The target is aminopeptidase N from Gammaproteobacteria.

Target sequence: MQKKDKEKVFGGDWTEEQFREFMLVESYDGTDKDFISGIRAYRHMLPETFAQFVAQFKAEGHNLSAADLEGKTLVQTLASHAQGVEYAEILKAAGAQ

Starting nanobody, numbered sequentially rather than by an antibody scheme: EVQLVESGGGLVQPGGSLTLSCAASGSTFDIDEMAWYRQAPGKKRELVAGITKSGFAFYMDSVKGRFTISRDNAKNSVYLQMNSLRAEDTAVYYCAAERIGSTSLDYDYWGQGTLVTVSS

Computed backbone of the complex, before any changes:
């Protein structure tokens, strides 16, 4: 049984293992897993936590410019969502297109 | 189709406890994450706690140590044990679920909500 730390929840400093949990996604329709992970992170994280996620995501070699089956990138998708503008800016600052 | 039905809401005194339940029914095979949200009058709906299919649980800061989310995958149900309740926890609590590999910006399924009132 894994011993849990106090910082296993939203809004704090997450561990590398906790961020990787959000990268363990499935794609059943061929959508890029990096896109799915980014959307999942957006739904669950405050902006400051998302910034930490994005930094690790990039450092582990994932594609910040991943796109859905229609070719819309994470930046394009989040920028069109009312709460997503700040998150899109975080992605762009890390080098996403 | 998936339907989510919450139960367990009610009136409770500060410091009290409640257990919320959410049962998923219908085509539940592809349900991955389940979560609890809440919305107090005049406030935005906020994520309270979530739990993945693998059992990884996460919580908003203000409820850490007081609330525990759990799930029974065989029953397609999620539970929120709420202890040490405070007036600020008063809200309508909603169950939400997402399908495996969802790319939706919102959760795929939402319940109708159950009211929790914490008042002395």
């Amino acid at each position: 049984m894994q011993k849990k730390d106090k910082e296993k929840v939203f809004g704090g400093d997450w561990t590398e293992e906790q961020f990787r949990e959000f990268m363990l996604v499935e794609s059943y329709d061929g959508t890029d897993k990096d896109f799915i992970s980014g959307i999942r992170a957006y739904r669950h994280m405050l902006p400051e936590t998302f910034a930490q996620f994005v930094a690790q995501f990039k450092a582990e070699g994932h594609n910040l410019s991943a796109a859905d089956l229609e070719g819309k990138t994470l930046v394009q998708t989040l920028a069109s969502h009312a709460q997503g503008v700040e998150y899109a800016e975080i992605l762009k600052a890390a080098g996403a297109q | 189709e998936v339907q989510l039905v919450e139960s367990g809401g009610g009136l409770v005194q500060p410091g009290g406890s409640l257990t919320l339940s959410c049962a998923a029914s219908g085509s539940t095979f592809d349900i991955d994450e389940m979560a609890w949200y809440r919305q107090a009058p005049g406030k935005k709906r906020e994520l309270v706690a979530g739990i993945t299919k693998s059992g990884f649980a996460f919580y908003m800061d203000s409820v850490k140590g007081r609330f525990t989310i759990s799930r029974d995958n065989a029953k397609n149900s999620v539970y929120l044990q709420m202890n040490s309740l405070r007036a600020e926890d008063t809200a309508v609590y909603y169950c939400a679920a997402e399908r495996i590999g969802s790319t939706s910006l919102d959760y795929d399924y939402w319940g109708q909500g159950t009211l929790v009132t914490v008042s002395s």

All structures and shifts in binding described here come from computation, not experiment.

## Mutant 1: T103V

Binder T103, in CDR3, rests against target F35. Swapping it for valine leaves predicted affinity about level, so the starting sequence remains the working design. The similarly sized valine also meets F35, suggesting that the threonine hydroxyl adds little.

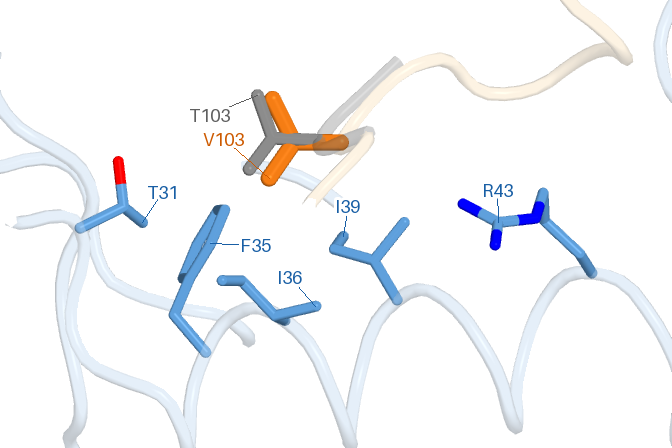
T103V near target F35, I36 and I39, with the old side chain gray, the new one orange and target residues blue. Throughout, dashed lines are the polar contacts of just the one model drawn; a bond that most other predictions lack is treated as absent in the text.

## Mutant 2: E33D, F58N, T103V

E33 in CDR1 lies against target H44 and hydrogen-bonds to it. F58 in CDR2 touches target F10, F22 and H44, and T103 touches target F35. Predicted affinity is higher, and this mutant becomes the working design.

D33 keeps the H44 contacts and adds a salt bridge to target R40. N58 meets target W14 instead of the ring's partners, and V103 stays on F35. Binder T52 gains packing against target E21 and F22, and binder Y107 against target R43. The new salt bridge may help, but no single swap can take the credit.

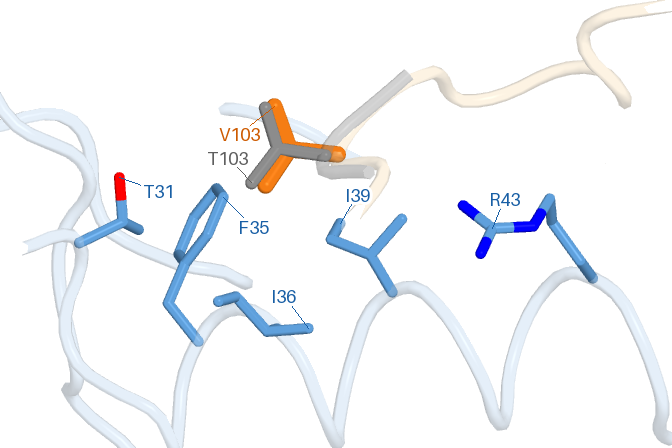
The T103V swap, with target F35, I36 and I39.

## Mutant 3: G101Y

G101 in CDR3 only grazes target E26 and I36. With tyrosine here, the nanobody is less likely to bind, by the model, and glycine stays. Y101 reaches target Y28, and binder D32 gains a salt bridge to target R40. These gains do not explain the loss; the loop may need glycine's backbone freedom.

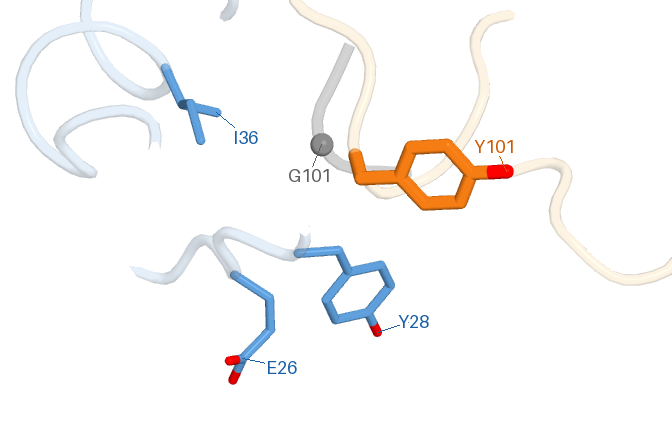
G101Y beside target E26, Y28 and I36.

## Mutant 4: F56N

In the working design, F56 of CDR2 lies against target Q18 and E21. Predicted affinity is essentially unchanged with asparagine, and F56 is retained. N56 touches target W14 and Q18, hydrogen-bonding to the latter. Among other shifts, binder D32 pairs with target R40, while binder T52 leaves E21 for target H44. Gains and losses may cancel.

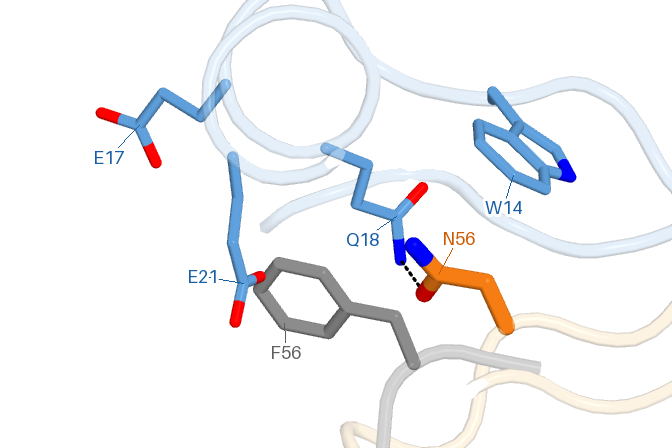
F56N with target W14, Q18 and E21.

## Mutant 5: D33N, F56N, E98Q

Binder D33 engages target R40 and H44, F56 touches target Q18 and E21, and E98 in CDR3 forms a salt bridge with target R43. Predicted affinity is far lower with the three amides, and none is kept. The model finds no reliable binding arrangement. Since F56N alone is tolerated, neutralizing one or both acids facing the arginines is the likelier cause.

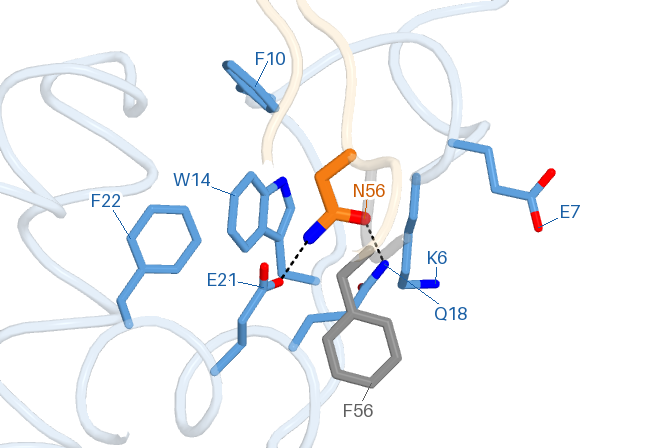
The F56N swap among target W14, Q18, E21 and F22.

## Mutant 6: S54G

S54 in CDR2 hydrogen-bonds to target E21. By the model, the glycine mutant is about as likely to bind, and the working design stands. G54 hardly reaches E21, and binder Y107 loses its packing against target H44. The serine's bond seems dispensable, perhaps because water can satisfy the glutamate equally well.

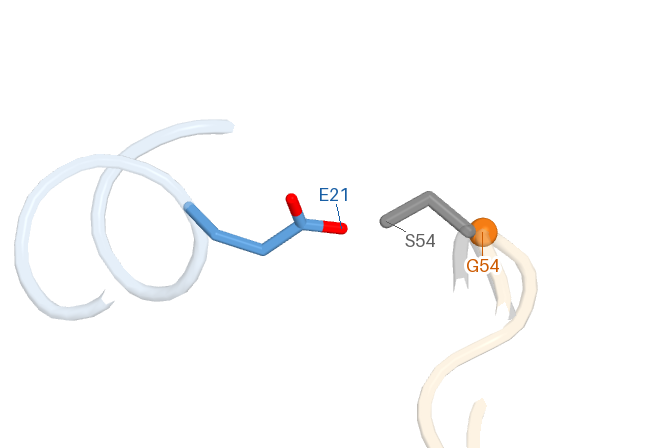
S54G next to target E21.

## Mutant 7: D33K

This swap reverses the charge of binder D33, which pairs with target R40 and hydrogen-bonds to target H44. Predicted affinity is lower, so aspartate stays. The complex is too uncertain to assign new contacts, but a long, positive lysine would plausibly be repelled by R40.

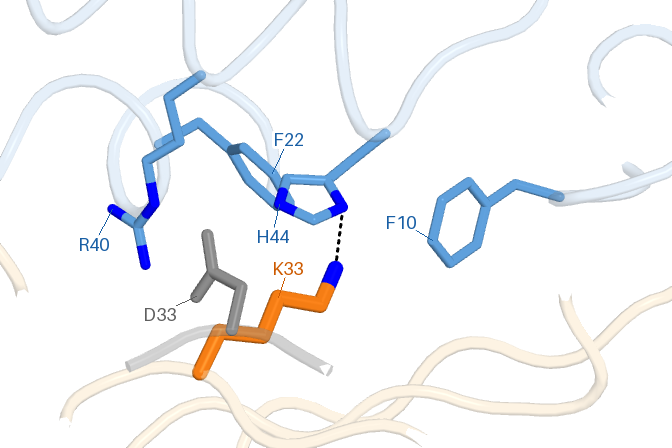
D33K with target F22, R40 and H44.

## Mutant 8: Y59S, G101N, S102F

All three binder residues make only glancing contact: Y59 in CDR2 with target G11, and G101 and S102 in CDR3 with target I36, plus E26 and R43 respectively. The model rates this mutant less likely to bind, and it is dropped. No dependable pose emerges. Larger residues may distort CDR3, though the effect of Y59S cannot be separated out.

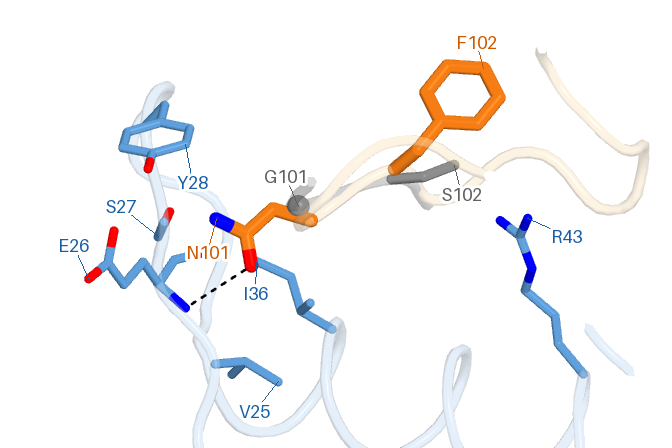
G101N and S102F near target E26, Y28, I36 and R43.

## Mutant 9: G50S

G50 in CDR2 sits just within reach of target H44. Serine makes no clear difference to predicted affinity and is not carried forward. It does add a hydrogen bond to H44, but that may only repay the cost of stripping water from the hydroxyl.

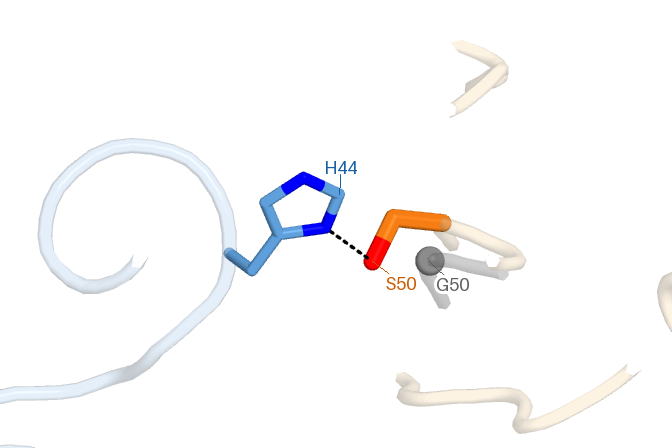
G50S beside target H44.

## Mutant 10: I100L, S102V, Y107G

Within CDR3, I100 rests on target E26 and Y28, and S102 brushes target I36 and R43. Y107 lies against target R43 and H44, hydrogen-bonding to the histidine. Predicted affinity comes out lower, and the swaps are discarded.

L100 keeps only Y28, while V102 and G107 scarcely reach R43. Binder E98 picks up H44 and binder D108 pairs with R43, apparently without making up the difference. Losing the tyrosine's ring and hydroxyl is a plausible cause, but is not tested alone.

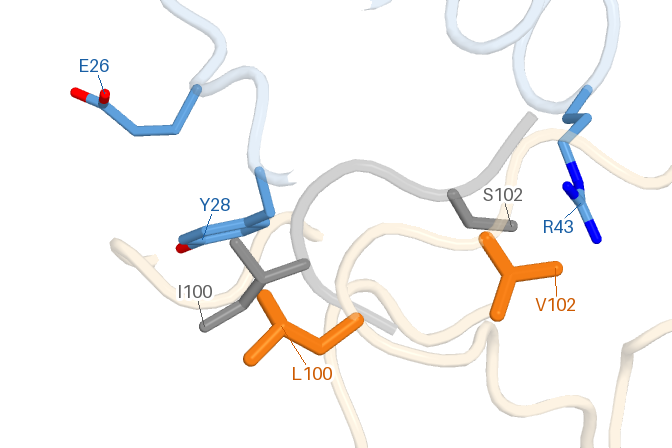
I100L and S102V with target E26, Y28 and R43.

## Mutant 11: V103I

Binder V103 contacts target F35, and isoleucine lengthens it by one carbon. Predicted affinity holds steady, so valine remains. I103 touches target I36 as well as F35, suggesting that this hydrophobic patch has spare room but offers little reward for filling it.

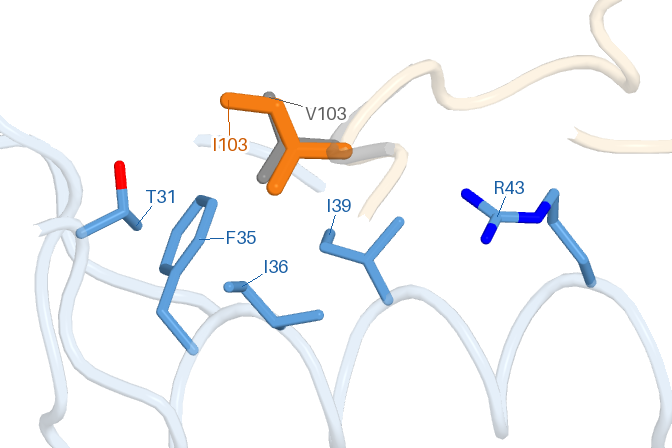
V103I near target F35, I36 and I39.

## Mutant 12: S102Y

Binder S102 only skims target I36 and R43. With tyrosine, the nanobody is far less likely to bind, by the model, and serine is kept. The mutant cannot be placed on the target with confidence. A bulky ring may be incompatible with the loop's bound shape, even though serine touches so little.

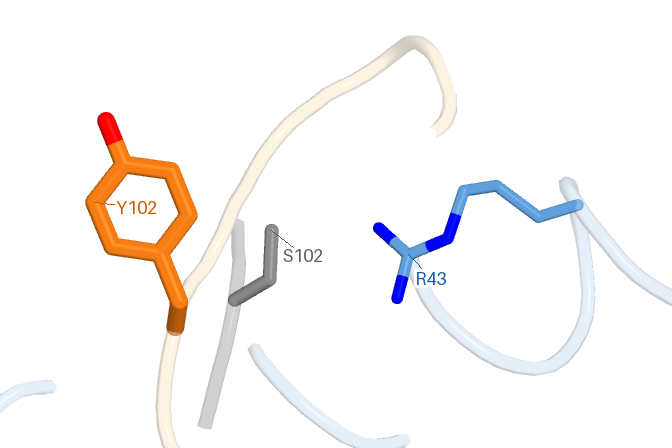
S102Y next to target R43.

## Mutant 13: E98D

Binder E98 lies against target R43 and forms a salt bridge with it. The shorter acid gives higher predicted affinity, and D98 joins the working design. It keeps both interactions, while framework L47 of the binder loses contact with target H44. The contacts do not explain the gain; a shorter side chain may simply fit more easily beside R43.

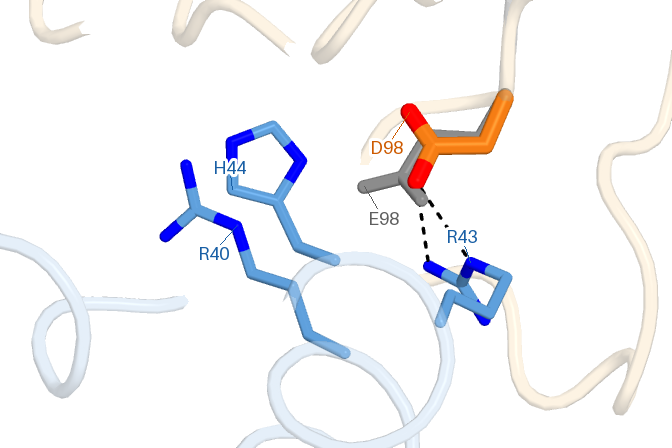
E98D with target R40, R43 and H44.

## Mutant 14: I100V, G101F, L105I

In CDR3, I100 touches target E26 and Y28, G101 grazes target E26 and I36, and L105 nestles among target I39, Y42, T77 and H81. Together the swaps lower predicted affinity, and the working design is unchanged.

V100 makes no lasting contact, F101 meets target V25 and E26, and I105 trades I39 for target L78. Binder V103 leaves target F35, while the framework gains contacts. This suggests that the nanobody shifts into a poorer fit, with no one swap clearly responsible.

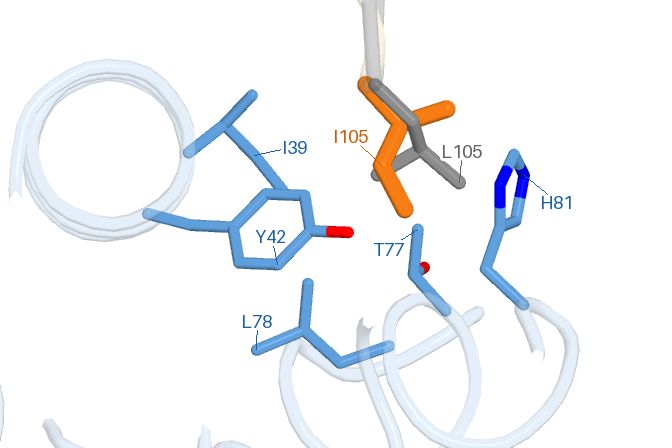
The L105I swap among target I39, Y42, T77, L78 and H81.

## Mutant 15: G50N, G101I, S104N

Binder G50 lightly touches target H44, G101 skims target E26 and I36, and S104 in CDR3 makes a backbone hydrogen bond to target R43. Predicted affinity is much lower, and all three swaps are set aside.

N50 rests against H44 and bonds to its backbone, I101 meets target Y28, and N104 preserves the bond to R43. However, binder I100 loses both E26 and Y28. The branched I101 may displace its neighbour, although the other swaps could contribute.

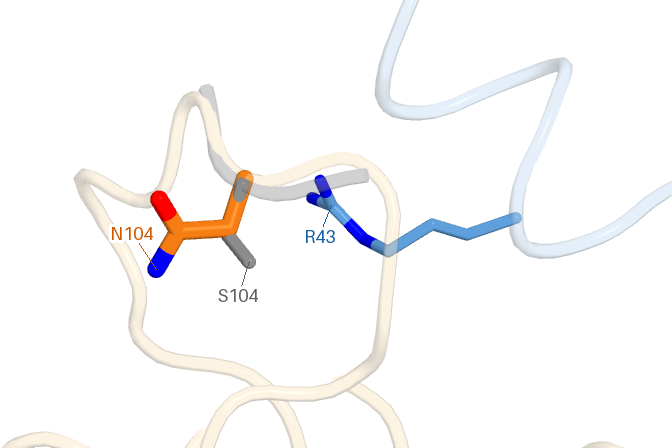
The S104N swap beside target R43.

## Mutant 16: L105S

Binder L105 fills the space between target I39, Y42, T77 and H81. Serine leaves the design less likely to bind, by the model, so leucine stays. S105 still touches Y42 and H81 and hydrogen-bonds to H81, but loses I39 and T77. The new bond probably cannot replace the nonpolar surface that leucine buries.

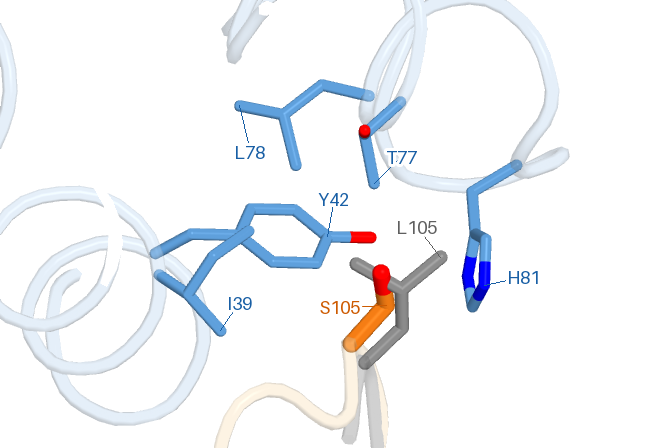
L105S with target I39, Y42, T77 and H81.

## Mutant 17: D98T

Binder D98 both leans on target R43 and forms a salt bridge with it. Predicted affinity is higher with neutral threonine, which enters the working design. T98 keeps the packing without the salt bridge, so charge appears unnecessary here. No new contact accounts for the gain, but a compact side chain that sheds water more easily may suit the site.

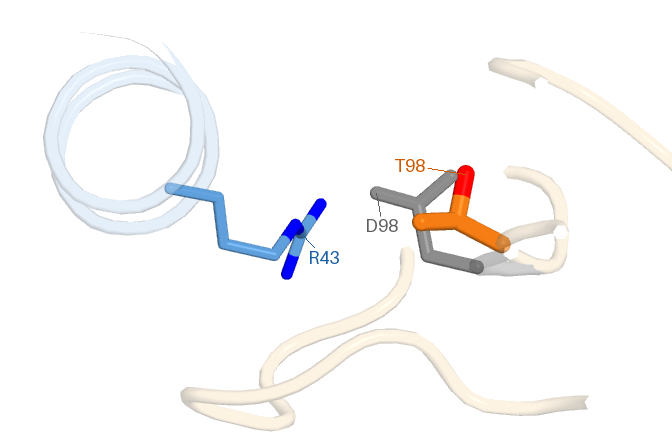
D98T next to target R43.

## Mutant 18: S102W

Binder S102 now brushes target I36, I39 and R43. Tryptophan sends predicted affinity far lower and is not adopted. W102 makes a backbone hydrogen bond to R43, binder N58 bonds to target H44, and binder V103 reaches target T31. These additions do not account for the drop; as with tyrosine, bulk may strain the loop.

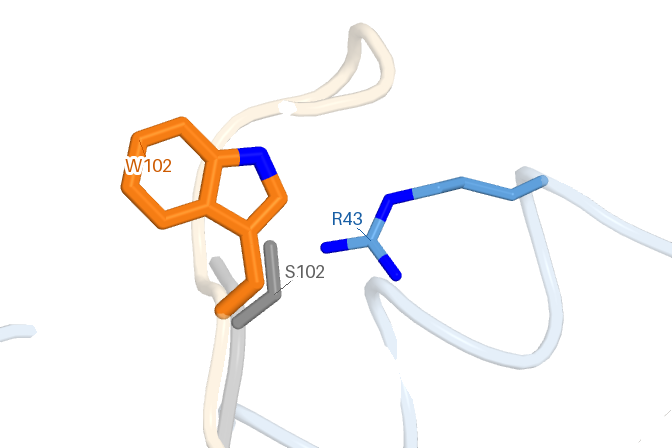
S102W beside target R43.

## Final design

The best design is mutant 17, carrying E33D, F58N, E98T and T103V relative to the start. Its predicted affinity is far higher than the starting nanobody's, and its interface is modelled with confidence.

Final sequence: EVQLVESGGGLVQPGGSLTLSCAASGSTFDIDDMAWYRQAPGKKRELVAGITKSGFANYMDSVKGRFTISRDNAKNSVYLQMNSLRAEDTAVYYCAATRIGSVSLDYDYWGQGTLVTVSS

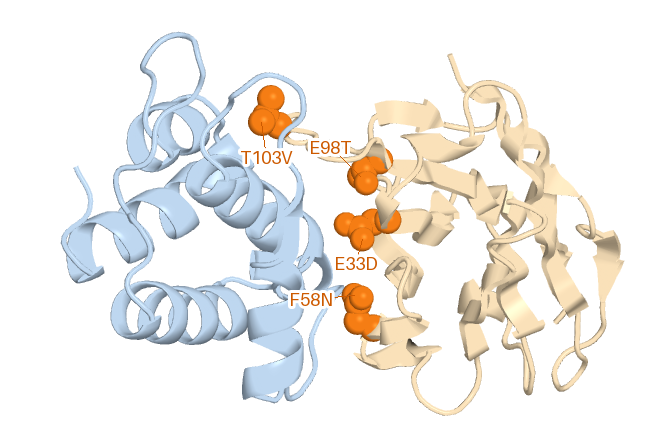
The final complex, with the target pale blue, the binder pale orange and side chains that differ from the start as orange spheres.

## What the target wants

Around target R40, R43 and H44, the predictions favor a short acid at binder position 33 and a compact residue at 98, where threonine beats aspartate and aspartate beats glutamate. A nearby arginine therefore does not always call for an acid. Binder Y107 and the backbone of S104 complete this patch, though neither position is varied alone.

CDR3 also supplies hydrophobic contacts. The favored design has leucine at 105 against target I39, Y42, T77 and H81, and isoleucine at 100 against target E26 and Y28. At binder position 103, threonine, valine and isoleucine serve similarly against target F35.

In CDR2, binder T52, S54, F56 and N58 cover target W14, Q18, E21 and F22. This side appears more forgiving, tolerating glycine at 54 or asparagine at 56.

The predictions disfavor lysine at binder position 33, serine at 105 and, especially, large aromatics at 102. Every mutant that replaces G101 also fares worse. They favor keeping G101 and S102 small, even where a larger residue would add contacts.